The binder covers a surface with two characters: an acid-rich helix beside a short strand, and a hydrophobic patch at the start of another helix, flanked by loops. That surface belongs to a two-component response regulator receiver protein from Leptospira, and the binder is a helical minibinder of 94 residues.

Target sequence: MNLKDEPNAILCVDDEPIILISLVQELKNKLGREFIFETAQDATEALEVIDDLVSKGTKVVLIVSDWLMPITNGDEFLIQVHKKYPEIPSILVTGHIEEGIFKKVQQEAGTCMIIPKPWNSEELLKVVRKFCYDTK

Starting binder: SERDYLKRELRRAQDHLEMAQESKAEYARARDEMSPEEIAEFFRERLPKSMMHKEAAKAGHAKQKEVLSYIVRLLQERIDELKRRIAELKRLLQ

Co-folded model of the target and the binder:
């Protein structure tokens, strides 16, 4: 697998267009132009985007996903991604705190951090930098 | 195939454009037609997802309208970007 000459990708998943815009803007402003920022509005689209990126040889270094999405919630989505792409770390962003589901995601979705909404910009960037640069 | 990939990309961009246009219309309607109380409920129901939206739900009317106008502007910029992307994809699929 040749990923060394291609820009790495960060995938943002949220069913609300303004949230995707805001998240990508914030990440681009802080991380610069080193990454491809892809977006998806549901879990099905997100899996297609990941499959397409991987098939083209682009490394997906991070998924940032909303919890509450139509049809497939973010926790179920990230578990599916981990089964197929166990090497891809993820951030689950949630406005709802339910202890049992957090435990399930941490046990079954591999490397997944959980960040509360509304997110704190500094906290989010610290976690994102950890995953995006530690895979050199 | 590459053509199949481009067709999926075009469909995705068109879907994103439609959703961005609908979202812009909803936020513009809130800005132009809703009372402060209705705007607060609008933010609470749809968008407890970011600090900007949470703070706007508690804010006075002038700040609420400022946030809504900013959101509408961001959505318009995205719409313009998607239209350019769609035009490019259609050219590649000729």
């Amino acid at each position: 697998m040749n990923l060394k000459d291609e820009p790495n990708a960060i995938l943002c998943v949220d069913d609300e267009p303004i949230i995707l815009i805001s998240l990508v803007q914030e990440l681009k402003n802080k991380l610069g132009r080193e990454f491809i920022f892809e977006t998806a509005q549901d879990a099905t689209e997100a899996l297609e985007v990941i499959d397409d990126l991987v098939s083209k040889g682009t490394k997906v270094v991070l998924i940032v996903s909303d919890w509450l999405m139509p049809i497939t919630n973010g926790d179920e989505f990230l578990i599916q991604v981990h089964k197929k792409y166990p090497e891809i770390p993820s951030i689950l962003v949630t406005g709802h705190i339910e202890e049992g589901i957090f435990k399930k995601v941490q046990q079954e979705a591999g490397t997944c951090m959980i960040i509360p909404k509304p997110w704190n910009s500094e906290e989010l960037l610290k976690v994102v930098r950890k995953f995006c640069y530690d895979t050199k | 195939s590459e053509r199949d990939y481009l067709k999926r990309e075009l469909r995705r961009a068109q879907d994103h454009l439609e959703m961005a246009q609908e979202s812009k219309a909803e936020y513009a309607r809130a800005r132009d037609e809703m009372s402060p109380e209705e705007i607060a409920e609008f933010f609470r129901e749809r968008l407890p997802k970011s600090m900007m939206h949470k703070e706007a739900a508690k804010a006075g009317h002038a700040k609420q309208k400022e946030v809504l106008s900013y959101i509408v502007r961001l959505l318009q910029e995205r719409i313009d970007e998607l239209k350019r992307r769609i035009a490019e994809l259609k050219r590649l699929l000729q």

The binder's first helix runs past target K56, D52, E48 and E45 toward P17, its fourth lies against target I18 and I21, and the middle two reach toward target K117 and P118. Every structure and every effect on binding here comes from computation, not experiment.

## Candidate 1: H16E and M51Y

With H to E at position 16 and M to Y at position 51, the variant is expected to bind far more weakly than the starting design. Binder H16 originally rests against target T39, Q41 and E45 and hydrogen-bonds to E45, while binder M51 meets target P118. The variant has no reliable placement. A glutamate facing E45 could be repelled, but the two mutations are not separated, and neither is kept.

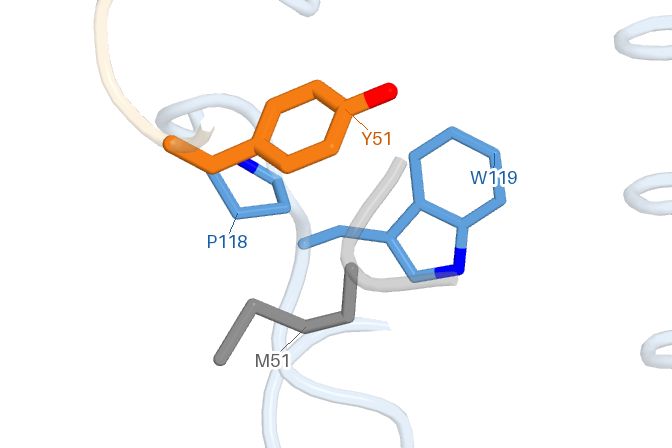
M51Y near target P118 and W119, with the variant laid onto the earlier pose, the old side chain gray, the new one orange and target residues blue. The close-ups each come from a single predicted structure, whose polar contacts are dashed; the text goes by what most predictions agree on, which may be fewer bonds.

## Candidate 2: K49L

Changing K to L at position 49 gives a binder predicted to hold the target more tightly than the start. The lysine forms salt bridges with target D14, D15 and D66 and touches I19 and K117; the leucine simply lies against target E16 and I19. Those bridges may not repay the cost of stripping water from a charge so near K117. This becomes the best design so far.

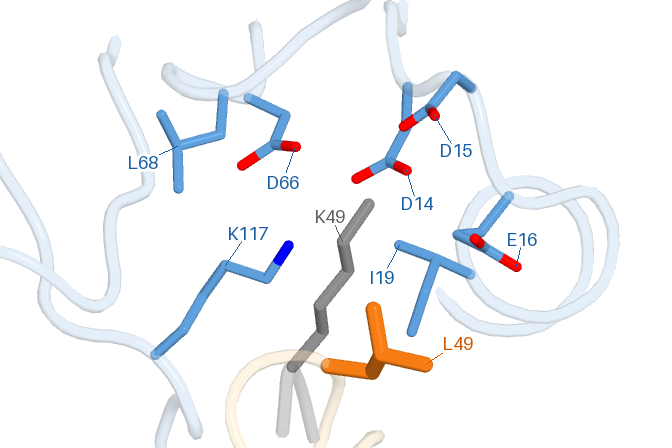
K49L among target D14, D15, E16, I19, D66 and K117.

## Candidate 3: H16Q and L49K

H to Q at position 16, with L to K at position 49, is computed to be strongly unfavorable. The pair removes the histidine ring from target T39, Q41 and E45 and restores the lysine that has already fared worse than leucine. No dependable complex emerges to show what either new residue does, so both are dropped.

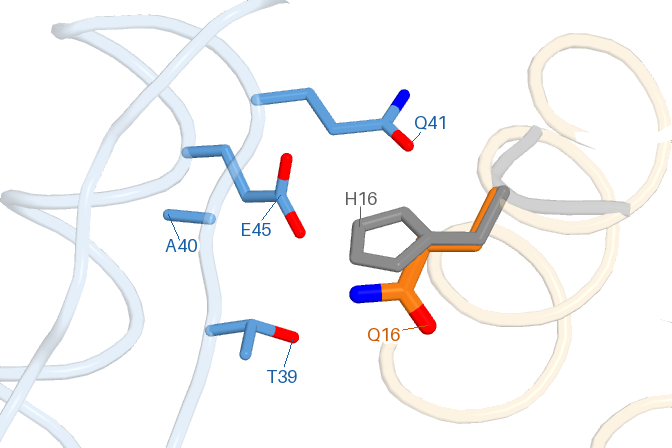
H16Q laid onto the earlier pose, beside target T39, A40, Q41 and E45.

## Candidate 4: Y5W and M52N

For Y to W at position 5 and M to N at position 52, predicted binding deteriorates sharply relative to the best design so far. Binder Y5 leans on target D52 and hydrogen-bonds to K56, whereas binder M52 only grazes target S22. The variant's position is uncertain. Tryptophan may be too bulky, or asparagine may weaken the binder's third helix; neither goes forward.

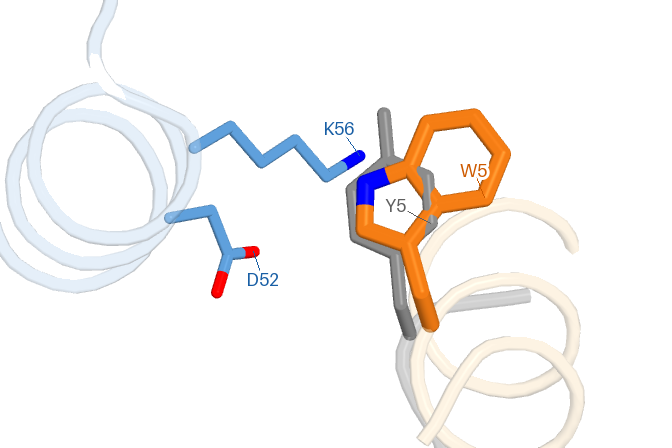
Y5W beside target D52 and K56.

## Candidate 5: H16F and L75I

The variant with H to F at position 16 and L to I at position 75 is expected to show much weaker binding, and is set aside. Phenylalanine cannot make the histidine's hydrogen bond to target E45, and a β-branched isoleucine might disturb the leucine's fit against target I18 and I21. Without a trustworthy pose, either remains a possible cause.

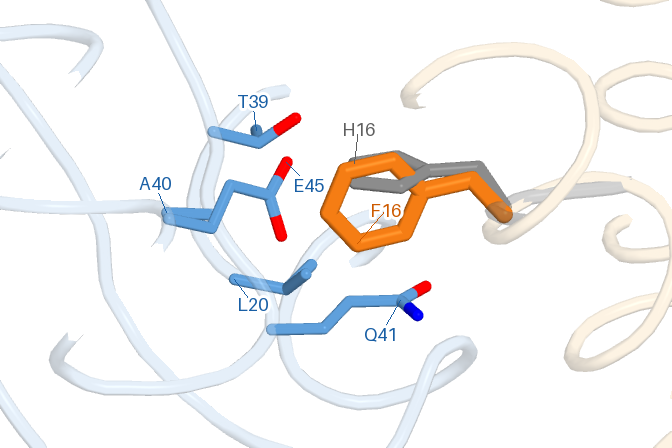
H16F laid onto the earlier pose, near target L20, T39, Q41 and E45.

## Candidate 6: H16Y

With only H to Y at position 16, the binder is predicted to bind far less tightly than the best design so far. It has no convincing pose, and this time the loss belongs to one position. The site formed by target T39, Q41 and E45 seems to suit histidine's compact polar ring; tyrosine is longer and puts its hydrogen-bonding group elsewhere. Histidine stays.

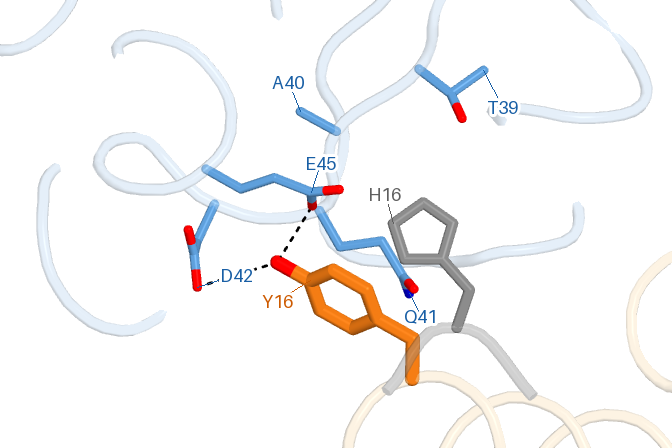
H16Y with target T39, A40, Q41, D42 and E45.

## Candidate 7: P48N and S50G

P to N at position 48 together with S to G at position 50 is highly unfavorable in the prediction. Binder P48 skims target K117 and P118, and binder S50, in a loop, sits against target W119. The variant cannot be placed with confidence and is discarded. Losing a proline and gaining a glycine could both loosen the turn between the binder's second and third helices.

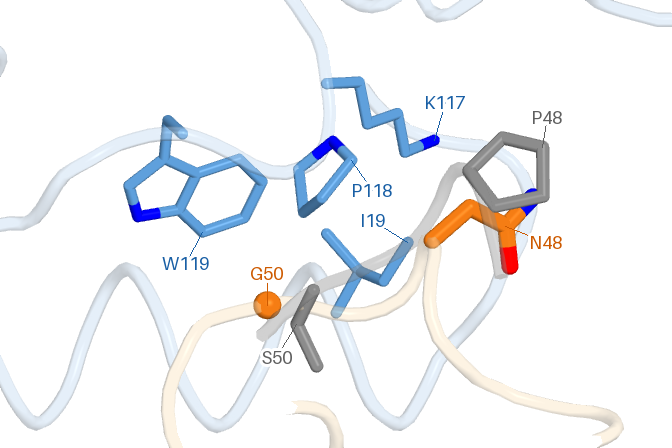
P48N and S50G near target I19, K117, P118 and W119.

## Candidate 8: P48G

After P to G at position 48 alone, modelled binding falls steeply. The glycine keeps only a faint contact with target K117, the binder shifts, and binder L74 loses target I21. Since the proline hardly touches the target, its value probably lies in holding the backbone in shape. It is retained.

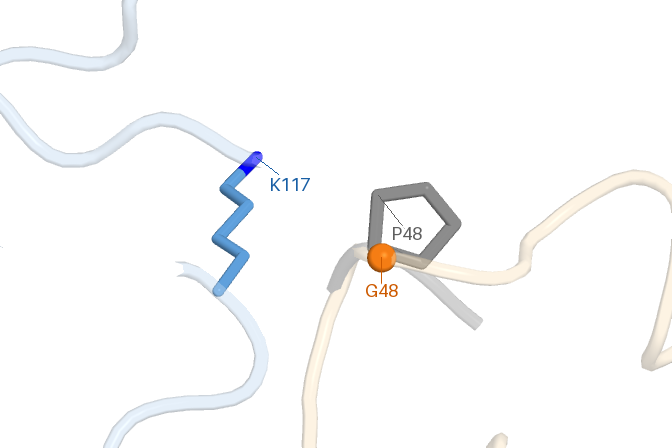
P48G beside target K117.

## Candidate 9: L49I

The L to I variant at position 49 is expected to bind on a par with the best design so far. Isoleucine keeps target I19 and trades E16 for W119, while binder Y5 gains packing against target K56. The site apparently accommodates either branching pattern, and leucine remains.

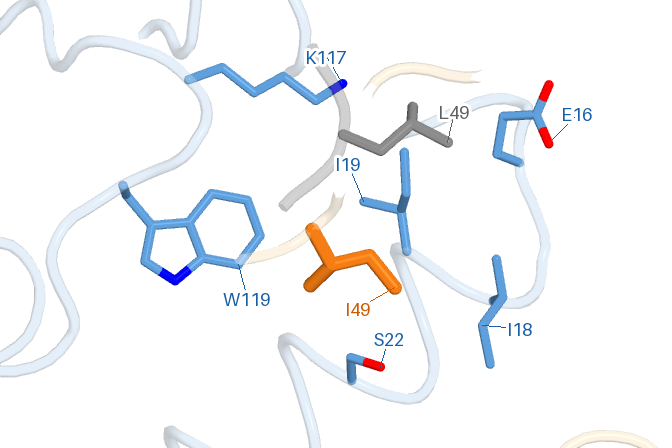
L49I among target E16, I18, I19, S22, K117 and W119.

## Candidate 10: R12P

R to P at position 12 yields a binder predicted to hold the target much less tightly. The arginine lies along target E45 and V49, forms a salt bridge with E45 and hydrogen-bonds to the backbone of target T39. Proline offers neither polar interaction and probably distorts the binder's first helix too. No reliable pose results, and the mutation is dropped.

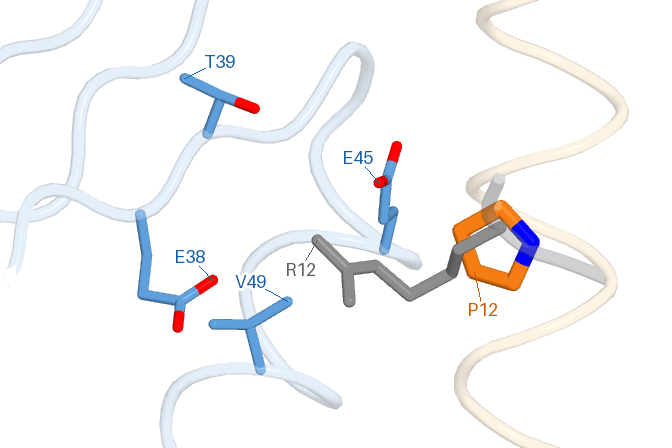
R12P laid onto the earlier pose, near target E38, T39, E45 and V49.

## Candidate 11: H16Q and S69D

H to Q at position 16, now with S to D at position 69, is computed to be unfavorable. Glutamine preserves the hydrogen bond to target E45 but loses the ring's packing against T39, Q41 and E45. Neither residue at binder position 69 makes a consistent target contact. This suggests that the hydrogen bond alone is not enough, although an indirect cost from the aspartate is possible. Neither is kept.

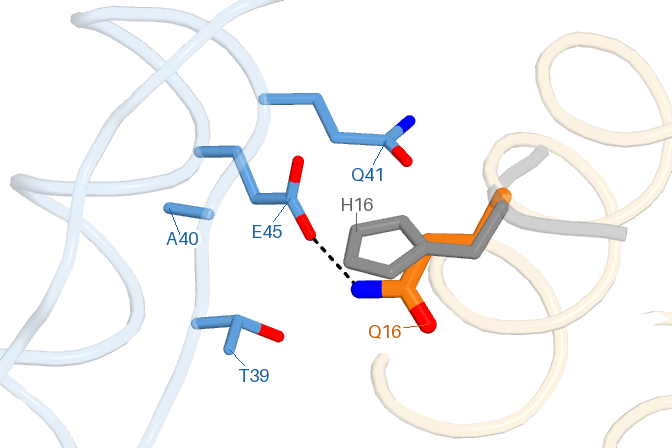
H16Q beside target T39, A40, Q41 and E45.

## Candidate 12: Y5L and R78Y

With Y to L at position 5 and R to Y at position 78, predicted binding improves. Binder L5 gives up the hydrogen bond to target K56 but rests against both D52 and K56. Binder Y78 meets target I21 as the arginine did, perhaps offering it a better nonpolar face. Elsewhere, binder R8 gains contact with target E48, binder E9 no longer sits near the like charge of target D52, and binder L74 loses target I21. The credit cannot be divided, and both mutations enter the best design so far, alongside K49L.

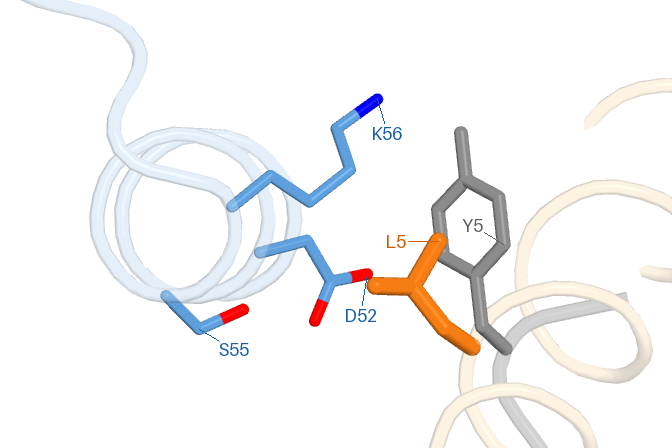
Y5L beside target D52, S55 and K56.

## Candidate 13: L74R

The variant with L to R at position 74 is expected to bind far more weakly. The leucine covers target I18, part of the hydrophobic patch, and with arginine there is no credible pose. Putting a charged group against that nonpolar side chain is the likely difficulty, so leucine stays.

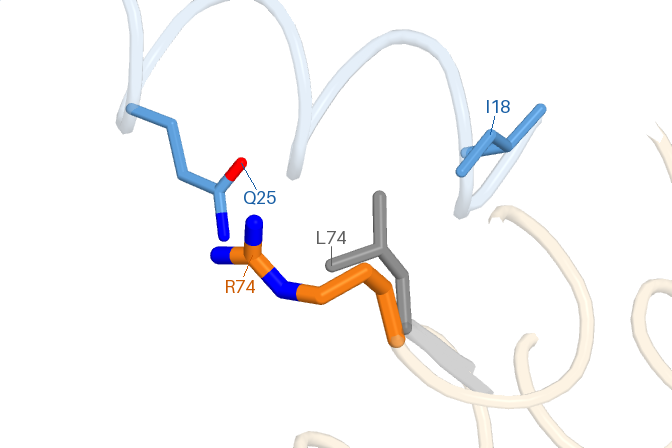
L74R laid onto the earlier pose, near target I18 and Q25.

## Candidate 14: R8Y and M51Q

With R to Y at position 8 and M to Q at position 51, the binder is predicted to bind about as tightly as the best design so far. Tyrosine exchanges a salt bridge with target D52 for a hydrogen bond to E48. Glutamine contacts target P118 and W119 and hydrogen-bonds to their backbone, where the methionine at this stage has no steady contact.

Meanwhile, binder R12 swaps target E48 for E38 and the T39 backbone, binder L5 loses target D52 and K56, and binder E9 again approaches D52. Gains and losses seem to cancel, and neither mutation is adopted.

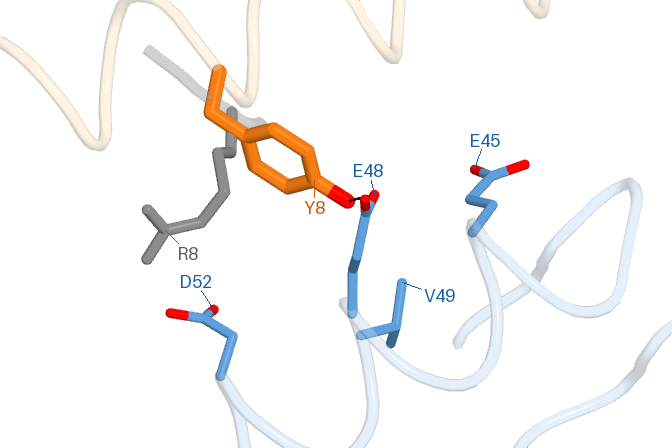
R8Y with target E45, E48, V49 and D52.

## Candidate 15: R12F

R to F at position 12 is modelled as very unfavorable. Here the arginine forms salt bridges with target E48 and D52; phenylalanine instead settles against target F37 and E38. The binder shifts, its L5 and R8 moving to target P7 and I36. The arginine, which is kept, appears to hold the first helix in register with the acidic surface.

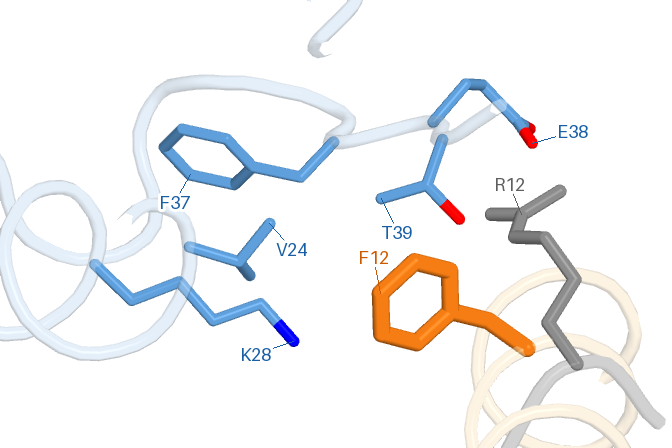
R12F near target V24, K28, F37, E38 and T39, with the old binder laid onto the new pose.

## Candidate 16: L47A

For L to A at position 47, computed binding improves relative to the best design so far. Both side chains merely brush target P118, so the contacts do not explain the gain. L47A is carried forward with Y5L, K49L and R78Y.

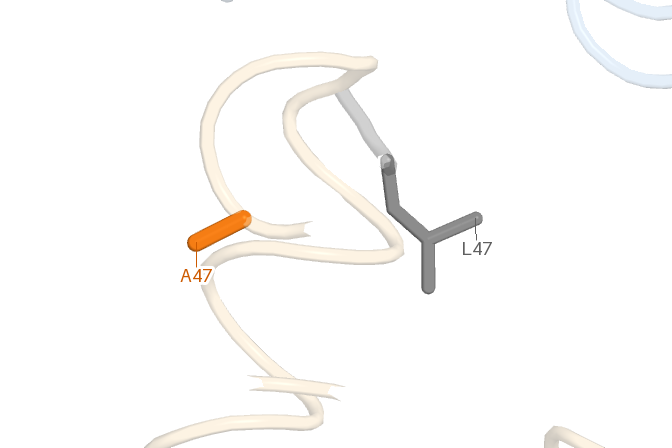
L47A with the old binder laid onto the new pose and no target residue close enough to draw.

## Candidate 17: L49S

The L to S variant at position 49 is expected to bind about as well as the best design so far. Serine still touches target I19 and now hydrogen-bonds to target E16. That a small polar residue serves here suggests the earlier gain owes more to removing lysine than to adding hydrophobic bulk. Leucine is retained.

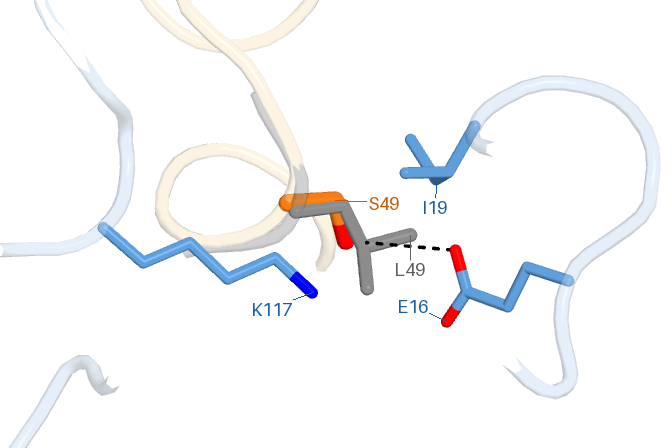
L49S beside target E16, I19 and K117.

## Candidate 18: R8E and S23N

R to E at position 8 with S to N at position 23 gives a binder predicted to bind much less tightly. Binder R8 lies against target E48 and forms a salt bridge with D52, while binder S23 touches target P17. The variant has no dependable pose and is dropped. Charge repulsion at position 8 is plausible, especially as a variant with neutral tyrosine there holds level, but asparagine could also crowd P17.

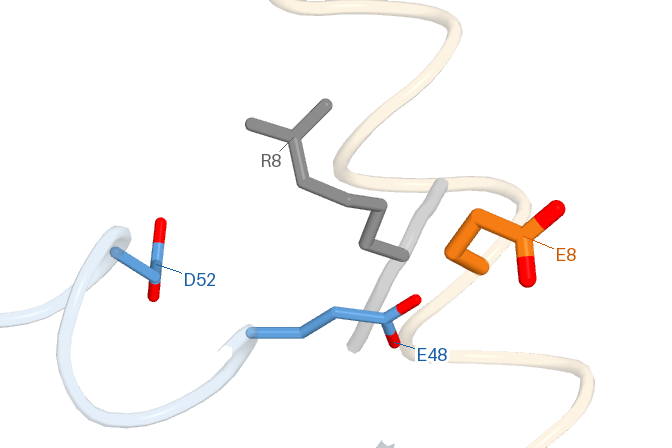
R8E facing target E48 and D52.

## The final design and what the target wants

The best design overall is candidate 16, carrying Y5L, L47A, K49L and R78Y. Its modelled interface is confident, and it is predicted to bind far better than the start.

Final binder: SERDLLKRELRRAQDHLEMAQESKAEYARARDEMSPEEIAEFFRERAPLSMMHKEAAKAGHAKQKEVLSYIVRLLQEYIDELKRRIAELKRLLQ

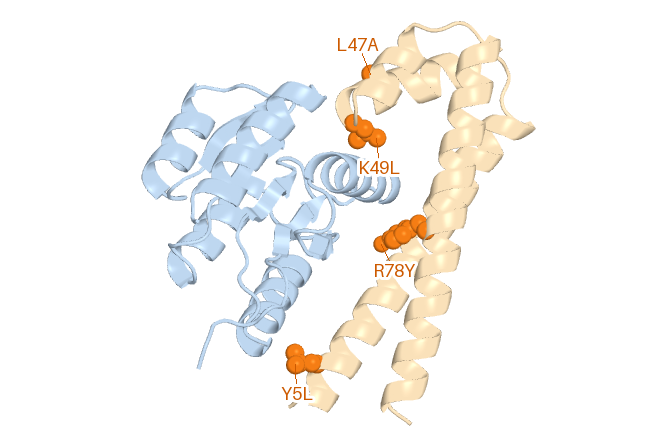
The final complex, with the target pale blue, the binder pale orange and side chains that differ from the start as orange spheres.

Along the binder's first helix, the predictions favor arginine at position 12, facing target E45, E48 and D52, and histidine at 16, combining a hydrogen bond to E45 with packing against target T39 and Q41. Arginine also suits position 8, though it seems less essential. Over target I18 and I21 they favor nonpolar contact from binder I71, L74 and L75, with the clearest evidence at 74. Tyrosine at 78 and leucine at 5 are supported as a pair.

In the middle of the binder, they favor alanine at 47, proline at 48 and an uncharged residue at 49, where leucine, isoleucine and serine all serve. They argue against lysine at 49 despite its salt bridges, arginine at 74, glycine at 48, the tested replacements of R12 and H16, and probably an acidic side chain facing the target's acidic helix.